# Reshaping a nanobody against an Azonexus Hpt domain-containing protein

Target sequence, possibly one domain of the full protein: MYFIVKGSACPMRYANPGGAGFFTNLQPCWPAIRENLTVFNQDNANGKMLIPGELEGFDVAAAVERMLDRPELWWQAVGLFVTHFSDWPSRWRGALGDDAAERRQVHALRSAAENVGAVRLAAAAARLESALQRRLAGREESISDDWRDDLMAAYLAAMAAVAGVGPAGNS

Starting nanobody (VHH) sequence: QVQLQESGGGLVQAGGSLRLSCAASGSILSNAFAGWYRQAPGKQREFVAISNDETAYYAGSVKGRFTISRDNAKNTVYLQMNSLEPEDTAVYYCNVWQGMVSYWGQGTQVTVSA

Predicted starting complex, target first:
């Protein structure tokens, strides 16, 4: 268990989204997450933590439990997720037509979504990833355009949920 | 420092239409998420719509009636609201985020009379 240290260099380049640089390697980037999370974490007049206990499309309880029952660690990981995946739709679109490249993009998103508890997004990504894996293994697999549309919708819904925690929510 | 300015709110009859605008200072909409949220008196703020440059996502209660759009050259986000209902009465907030930095407007009042 640890806190993000402000000003520490992050030696790990963000993400190799389709590779071994999955979300599990976020420890080197924790200082950068802490600095960015101050924008998402505005204190109310009482100086209390502004971390949501529930978030649409997330299993917050399970995610916080995996973060050693530390809600602040979970929220810092959400901030990193948002930052590192903000341009994911462009990278994913560039991979369309190449099943291996697309699978790598979808796998990276699924892995990060699972880590932060974005269970609805993770489920949409898992379905498409499994179909791509089967096709890469030589099976006859038809992938519905609806599955890709559903994945984009789940991605935007997750981003909308996180964005909705902003300062106007003090009421 | 980015500032957002909403406009276009007002009083409208049920079944009517309004178009909200959100002008951003600076060129922040390229590669940014932009969205609309609303808060009725005594209620929690709720999601209305969000977009990037390529697609949009809507709350179920407004899908088919509301359309989010943007003009990156004017650095402006729009919400076209059609078939308005009294339940749409709220303060509407524009939100833009770029990386981890989130910006909010001051809100614009929309009132839908029966």
């Amino acid at each position: 268990m640890y806190f993000i240290v402000k000003g520490s260099a992050c030696p790990m380049r963000y993400a190799n989204p389709g590779g071994a640089g999955f979300f599990t390697n976020l420890q080197p980037c924790w200082p950068a997450i802490r600095e960015n999370l101050t924008v998402f974490n505005q204190d109310n007049a009482n100086g209390k933590m502004l971390i949501p206990g529930e978030l649409e499309g997330f299993d917050v309880a399970a995610a916080v439990e995996r973060m050693l029952d530390r809600p602040e660690l979970w929220w810092q990981a959400v901030g990193l997720f948002v930052t590192h995946f903000s341009d994911w739709p462009s990278r994913w679109r560039g991979a369309l037509g190449d099943d291996a490249a697309e699978r790598r993009q979808v796998h990276a998103l699924r892995s990060a979504a699972e880590n932060v508890g974005a269970v609805r997004l993770a489920a949409a990504a898992a379905r498409l990833e499994s179909a791509l894996q089967r096709r890469l293994a030589g099976r006859e697999e038809s992938i519905s355009d609806d599955w890709r549309d559903d994945l984009m919708a789940a991605y935007l819904a997750a981003m909308a949920a996180v964005a909705g925690v902003g300062p106007a929510g003090n009421s | 420092q980015v500032q957002l300015q909403e406009s276009g709110g007002g009083l409208v009859q049920a079944g009517g239409s309004l178009r909200l605008s959100c002008a951003a200072s600076g060129s922040i909409l390229s590669n940014a998420f932009a969205g609309w949220y609303r808060q009725a008196p005594g209620k929690q703020r709720e999601f209305v719509a969000i977009s990037n440059d390529e697609t949009a996502y809507y709350a179920g209660s407004v899908k088919g009636r509301f359309t989010i759009s943007r003009d990156n050259a004017k650095n402006t986000v729009y919400l076209q609201m059609n078939s308005l209902e009294p339940e749409d009465t709220a303060v509407y907030y524009c939100n833009v985020w770029q990386g981890m930095v989130s910006y909010w407007g001051q809100g614009t009042q929309v009132t839908v009379s029966a």

The target was an Hpt domain-containing protein from Azonexus. The site considered here included its helical residues between G79 and R93 and between M152 and G164, followed by a loop from V165 to G169. The starting nanobody could not be placed on the target with confidence.

All structures and changes in binding described here came from computation, not experiment. Residues are numbered sequentially along each chain, not by an antibody scheme. Every mutation was made in the nanobody and judged against the current lead, the best design up to that point.

## Across the three CDR loops

In trial 1, I50→P in CDR2 underperformed the starting design in silico. Neither version had a dependable position on the target, so contacts could not explain the difference.

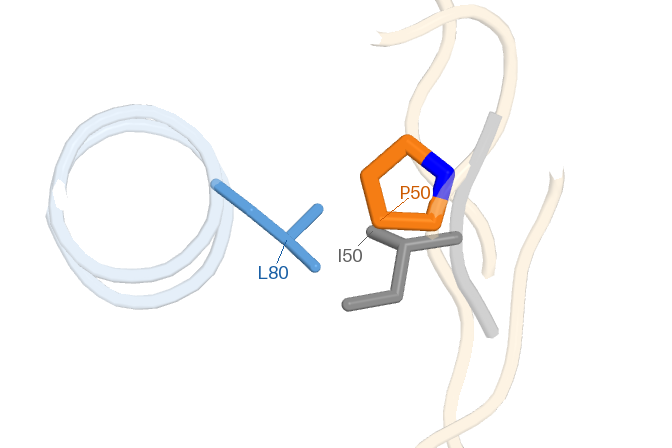
I50→P near target L80, with the old binder overlaid on the new pose, the old side chain gray, the new one orange and the target blue. The close-ups each come from a single predicted structure, whose polar contacts are dashed; the text counts only contacts that most of the models share.

Trial 2 made M100→L in CDR3, and the modelled interface deteriorated. The side chain stayed hydrophobic, and the nanobody's placement stayed uncertain.

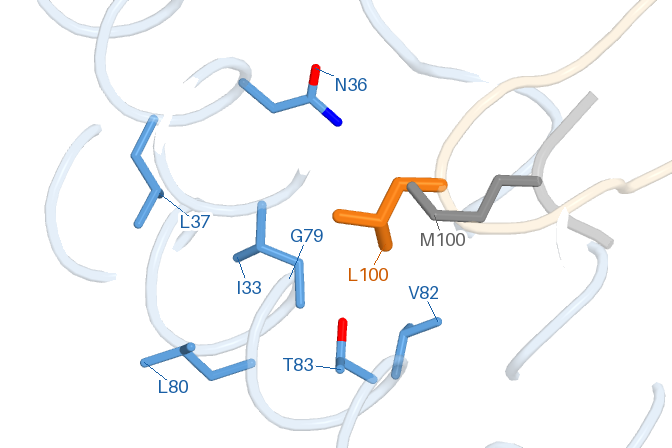
M100→L with target residues including G79, L80, V82 and T83.

Y57→S in CDR2, trial 3, also underperformed in silico. It removed an aromatic ring, but there were no reliable contacts to interpret.

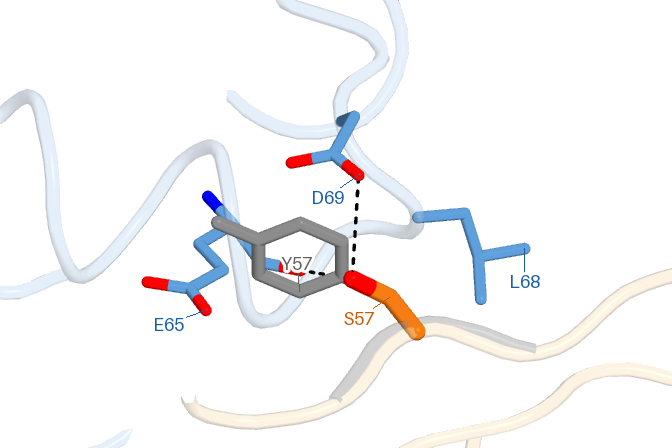
Y57→S near target E65, L68 and D69, with the old binder overlaid on the new pose.

Trial 4 paired F33→Y in CDR1 with Y57→R, and the modelled interface deteriorated. The binding geometry remained unresolved, and the effects of the two mutations could not be separated.

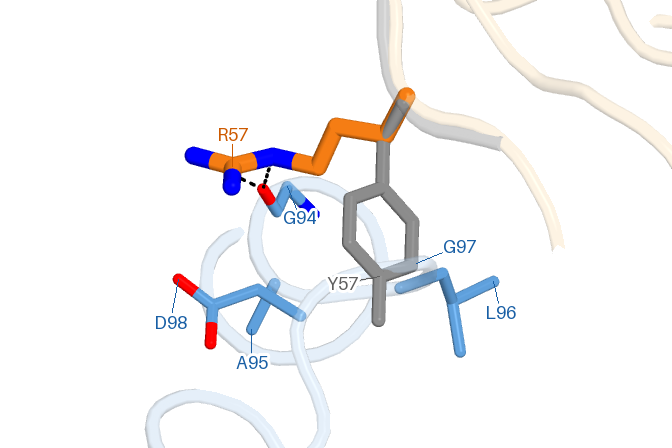
Y57→R near target G94 to D98, with the old binder overlaid on the new pose.

With Y57→W, trial 5 underperformed in silico. The larger ring brought no clearer placement, and the starting design remained the current lead.

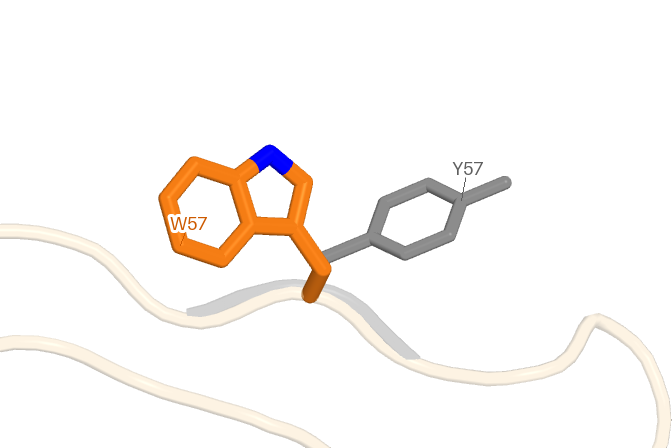
Y57→W, with the old binder overlaid on the new pose and no target residue near enough to draw.

Trial 6 introduced G99→N in CDR3, and the modelled interface improved. The nanobody now had a credible position, although N99 made no consistent contact with the target. Asparagine allows fewer backbone conformations than glycine, so it may have helped by restraining the loop. This variant became the current lead.

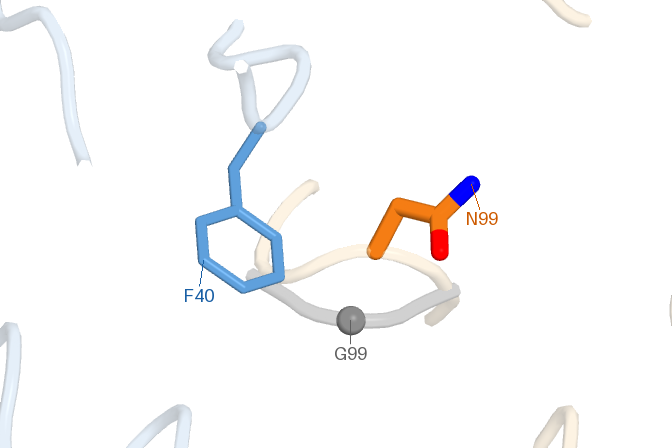
G99→N near target F40, with the old binder overlaid on the new pose.

## The flanks of CDR3 and neighbouring CDR1

In trial 7, S102→H in CDR3 made the modelled interface deteriorate sharply. Serine had hydrogen-bonded to the backbone of target A163 and V165, whereas the histidine variant had no reliable placement. A small hydroxyl group can approach a backbone closely, and an imidazole ring probably could not fit the same space.

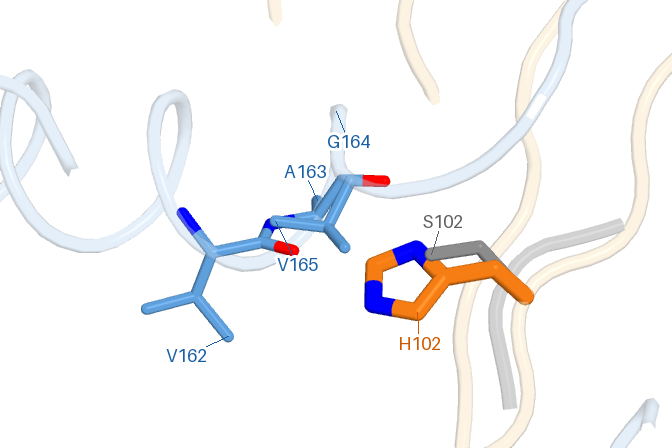
S102→H beside target V162 to V165, with the variant overlaid on the earlier pose.

Trial 8, F33→Y on its own, underperformed by a wide margin in silico. Phenylalanine had rested against target V82, S86 and M159, and with tyrosine the complex became uncertain. The only addition was a hydroxyl, which may have been too crowded or too costly to bury on this largely nonpolar patch.

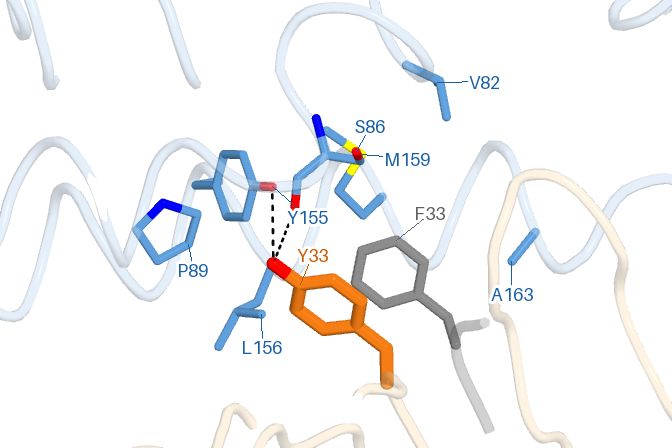
F33→Y among target residues including V82, S86, L156 and M159.

With W97→L in CDR3, trial 9, the modelled interface improved greatly. Tryptophan had touched target G79, V82, V162 and A163, while leucine kept only V82 and A163. Elsewhere, nanobody F33 and I50 gained packing against target L156, F33 left target V82, and nanobody E54 lost its packing and backbone hydrogen bond with target S90.

The smaller side chain may have let the nanobody settle more snugly against the hydrophobic helix, outweighing the lost contacts. L97 joined N99 in the current lead.

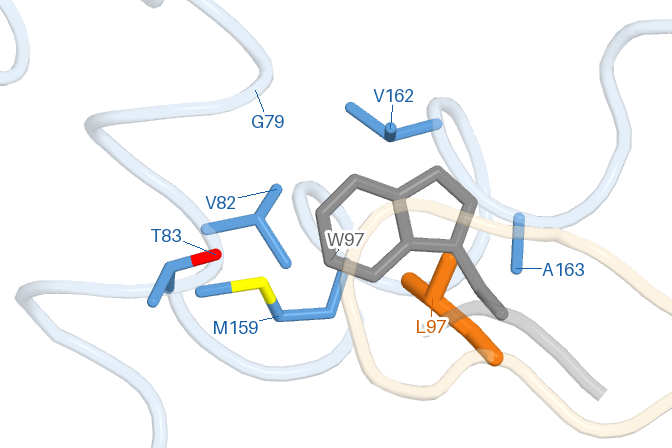
W97→L with target residues including G79, V82, V162 and A163.

Trial 10 tested L97→Y, which underperformed in silico. Tyrosine retained target V82 and A163 and reached V162, as tryptophan had. Both aromatic residues thus touched more of the target than leucine yet fared worse, suggesting that fit mattered more than reach.

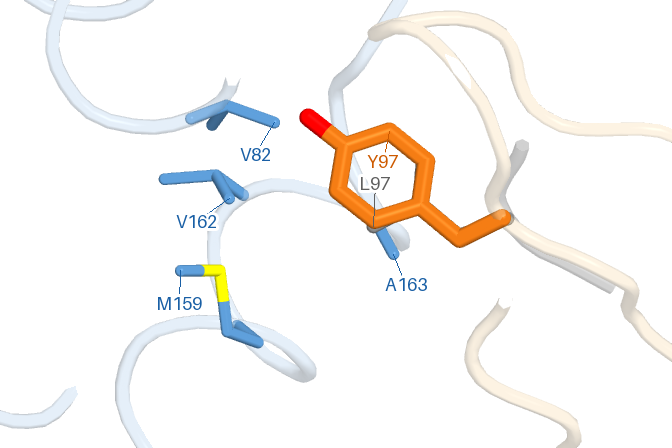
L97→Y beside target V82, M159, V162 and A163.

## CDR2 and the helix around target L156

Trial 11 combined I50→G and A56→S, and the modelled interface deteriorated severely. I50 had lain against target L156, M159 and A160, while A56 only grazed L156. The variant could not be placed confidently. Losing isoleucine's hydrophobic bulk seemed the likelier cause, though neither mutation was tested alone.

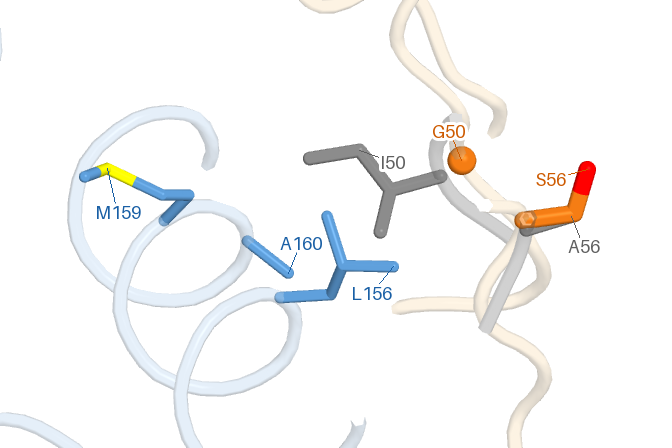
I50→G and A56→S near target L156, M159 and A160, with the variant overlaid on the earlier pose.

Y57→K, in trial 12, fell far short of the current lead in silico. Tyrosine had covered target A153, L156 and A157, but with lysine no dependable arrangement emerged. A flexible, charged chain was presumably a poor match for these nonpolar side chains.

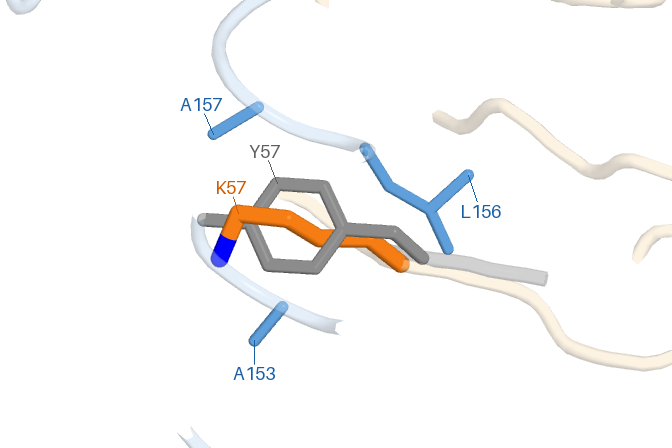
Y57→K beside target A153, L156 and A157.

Trial 13 applied Y57→S to the current lead, and the modelled interface deteriorated greatly. The nanobody shifted, and serine touched only target L156. It was probably too short to span the patch that the ring had covered.

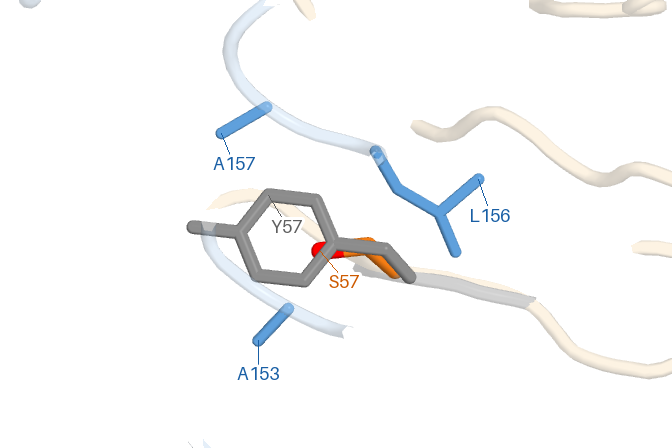
Y57→S with target A153, L156 and A157.

In trial 14, Y57→R underperformed heavily in silico. Arginine still met target A153, L156 and A157, so the contacts alone did not explain the drop. Together, these substitutions suggested that the patch preferred tyrosine's flat, uncharged ring to a charged or very small side chain.

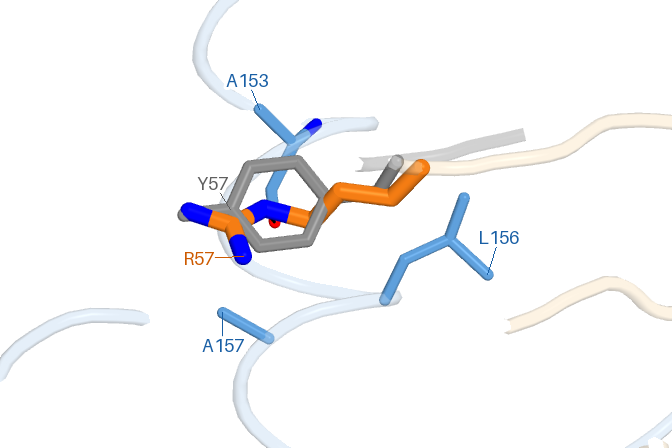
Y57→R next to target A153, L156 and A157.

## Around target V82 and A163

The modelled interface deteriorated steeply with L97→T in trial 15. Threonine lost target V82 and only brushed A163, and nanobody N95 and S102 both lost their hydrogen bonds to the A163 backbone. Leucine's packing may therefore have held its neighbours in position to form those bonds.

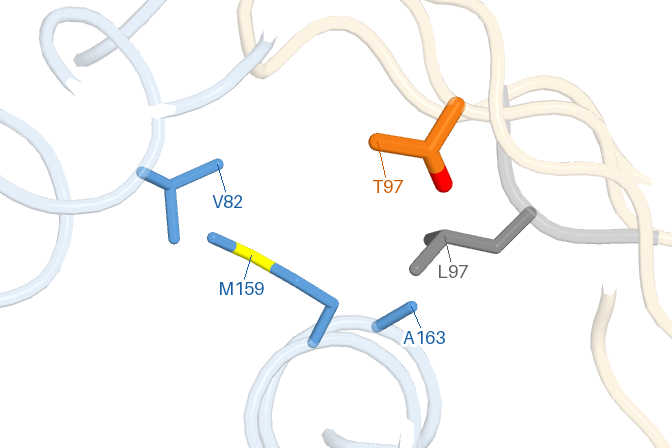
L97→T beside target V82, M159 and A163.

Trial 16 joined F33→M with L97→V and greatly underperformed in silico. Methionine kept target L156 and M159 but gave up S86 and Y155, while valine kept target A163 but not V82. The N95 and S102 hydrogen bonds again disappeared, as did the bond from nanobody R45 to the backbone of target G164. The resemblance to the threonine variant pointed toward valine, but either mutation could have contributed.

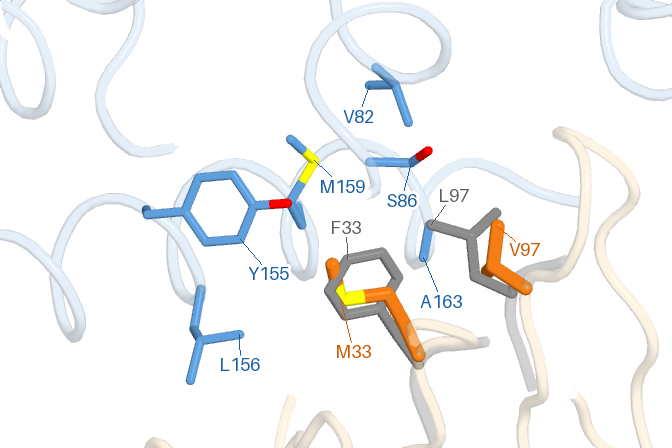
F33→M and L97→V among target V82, S86, Y155, L156, M159 and A163.

In trial 17, L97→I with V101→L caused a large deterioration of the modelled interface. L97 had contacted target V82 and A163, V101 had made no lasting contact, and the variant had no trustworthy placement. Like threonine and valine, isoleucine branches at the beta carbon, a shape that may suit this position poorly. An effect of V101→L could not be excluded.

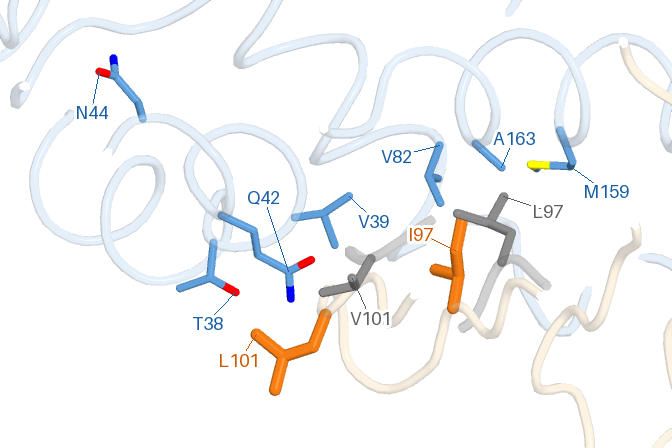
L97→I and V101→L with target residues including V39, Q42, V82 and A163.

## The edges near target M152 and G79

Trial 18 combined T55→Y in CDR2 with M100→A in CDR3, and the pair outperformed the current lead in silico. Y55 leaned on target M152, as threonine had. M100 had touched target F40 and G79, whereas A100 touched G79 and V82. The ring may have offered M152 a broader surface, or alanine may have let CDR3 sit closer to the helix. Neither could be credited alone, and both were kept.

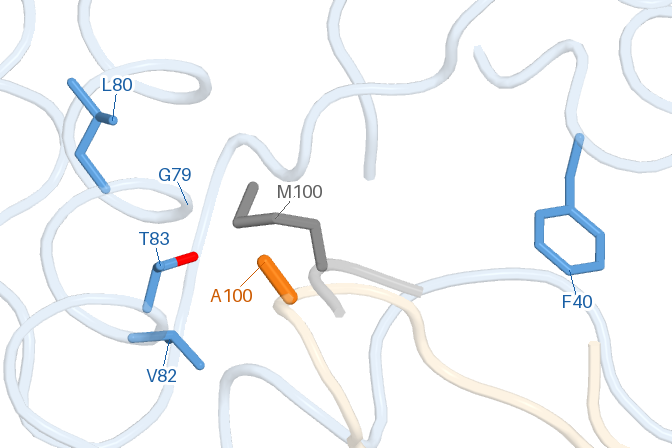
M100→A with target F40, G79, L80, V82 and T83.

## The whole interface

The best design overall came from trial 18 and carried T55→Y, W97→L, G99→N and M100→A. It far outperformed the starting nanobody in silico, and its interface was predicted with confidence.

Final sequence: QVQLQESGGGLVQAGGSLRLSCAASGSILSNAFAGWYRQAPGKQREFVAISNDEYAYYAGSVKGRFTISRDNAKNTVYLQMNSLEPEDTAVYYCNVLQNAVSYWGQGTQVTVSA

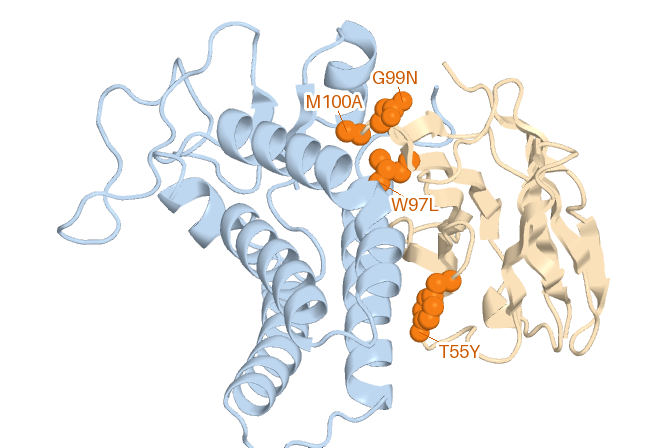
The final complex, with the target pale blue, the nanobody pale orange and the side chains that differ from the start as orange spheres.

The predictions favored a binder that covered the target's helical face from A153 to A160 with hydrophobic side chains. That meant phenylalanine at nanobody position 33, an aliphatic residue such as isoleucine at 50 and tyrosine at 57, alongside framework F47. At 97, leucine suited target V82 and A163 best among the residues tried. Asparagine was favored at 99, as was the pairing of tyrosine at 55 with alanine at 100.

Around this core, the modelled hydrogen bonds went to the target's backbone: nanobody N95 and the small S102 to A163, Y37 to A160, and R45 to G164 and G166. Nanobody E54 formed a salt bridge with target R93, and framework Y93 and W104 lay against the target loop at A168. Of these nanobody positions, only 102 was probed by mutation.

The predictions disfavored aromatic bulk at 97, and probably beta branching there too, along with an added hydroxyl at 33, a positive charge or very small residue at 57, and histidine at 102. Overall, they favored nonpolar side chains sized to fit the helices, leaving nearby polar groups within reach of the target's backbone.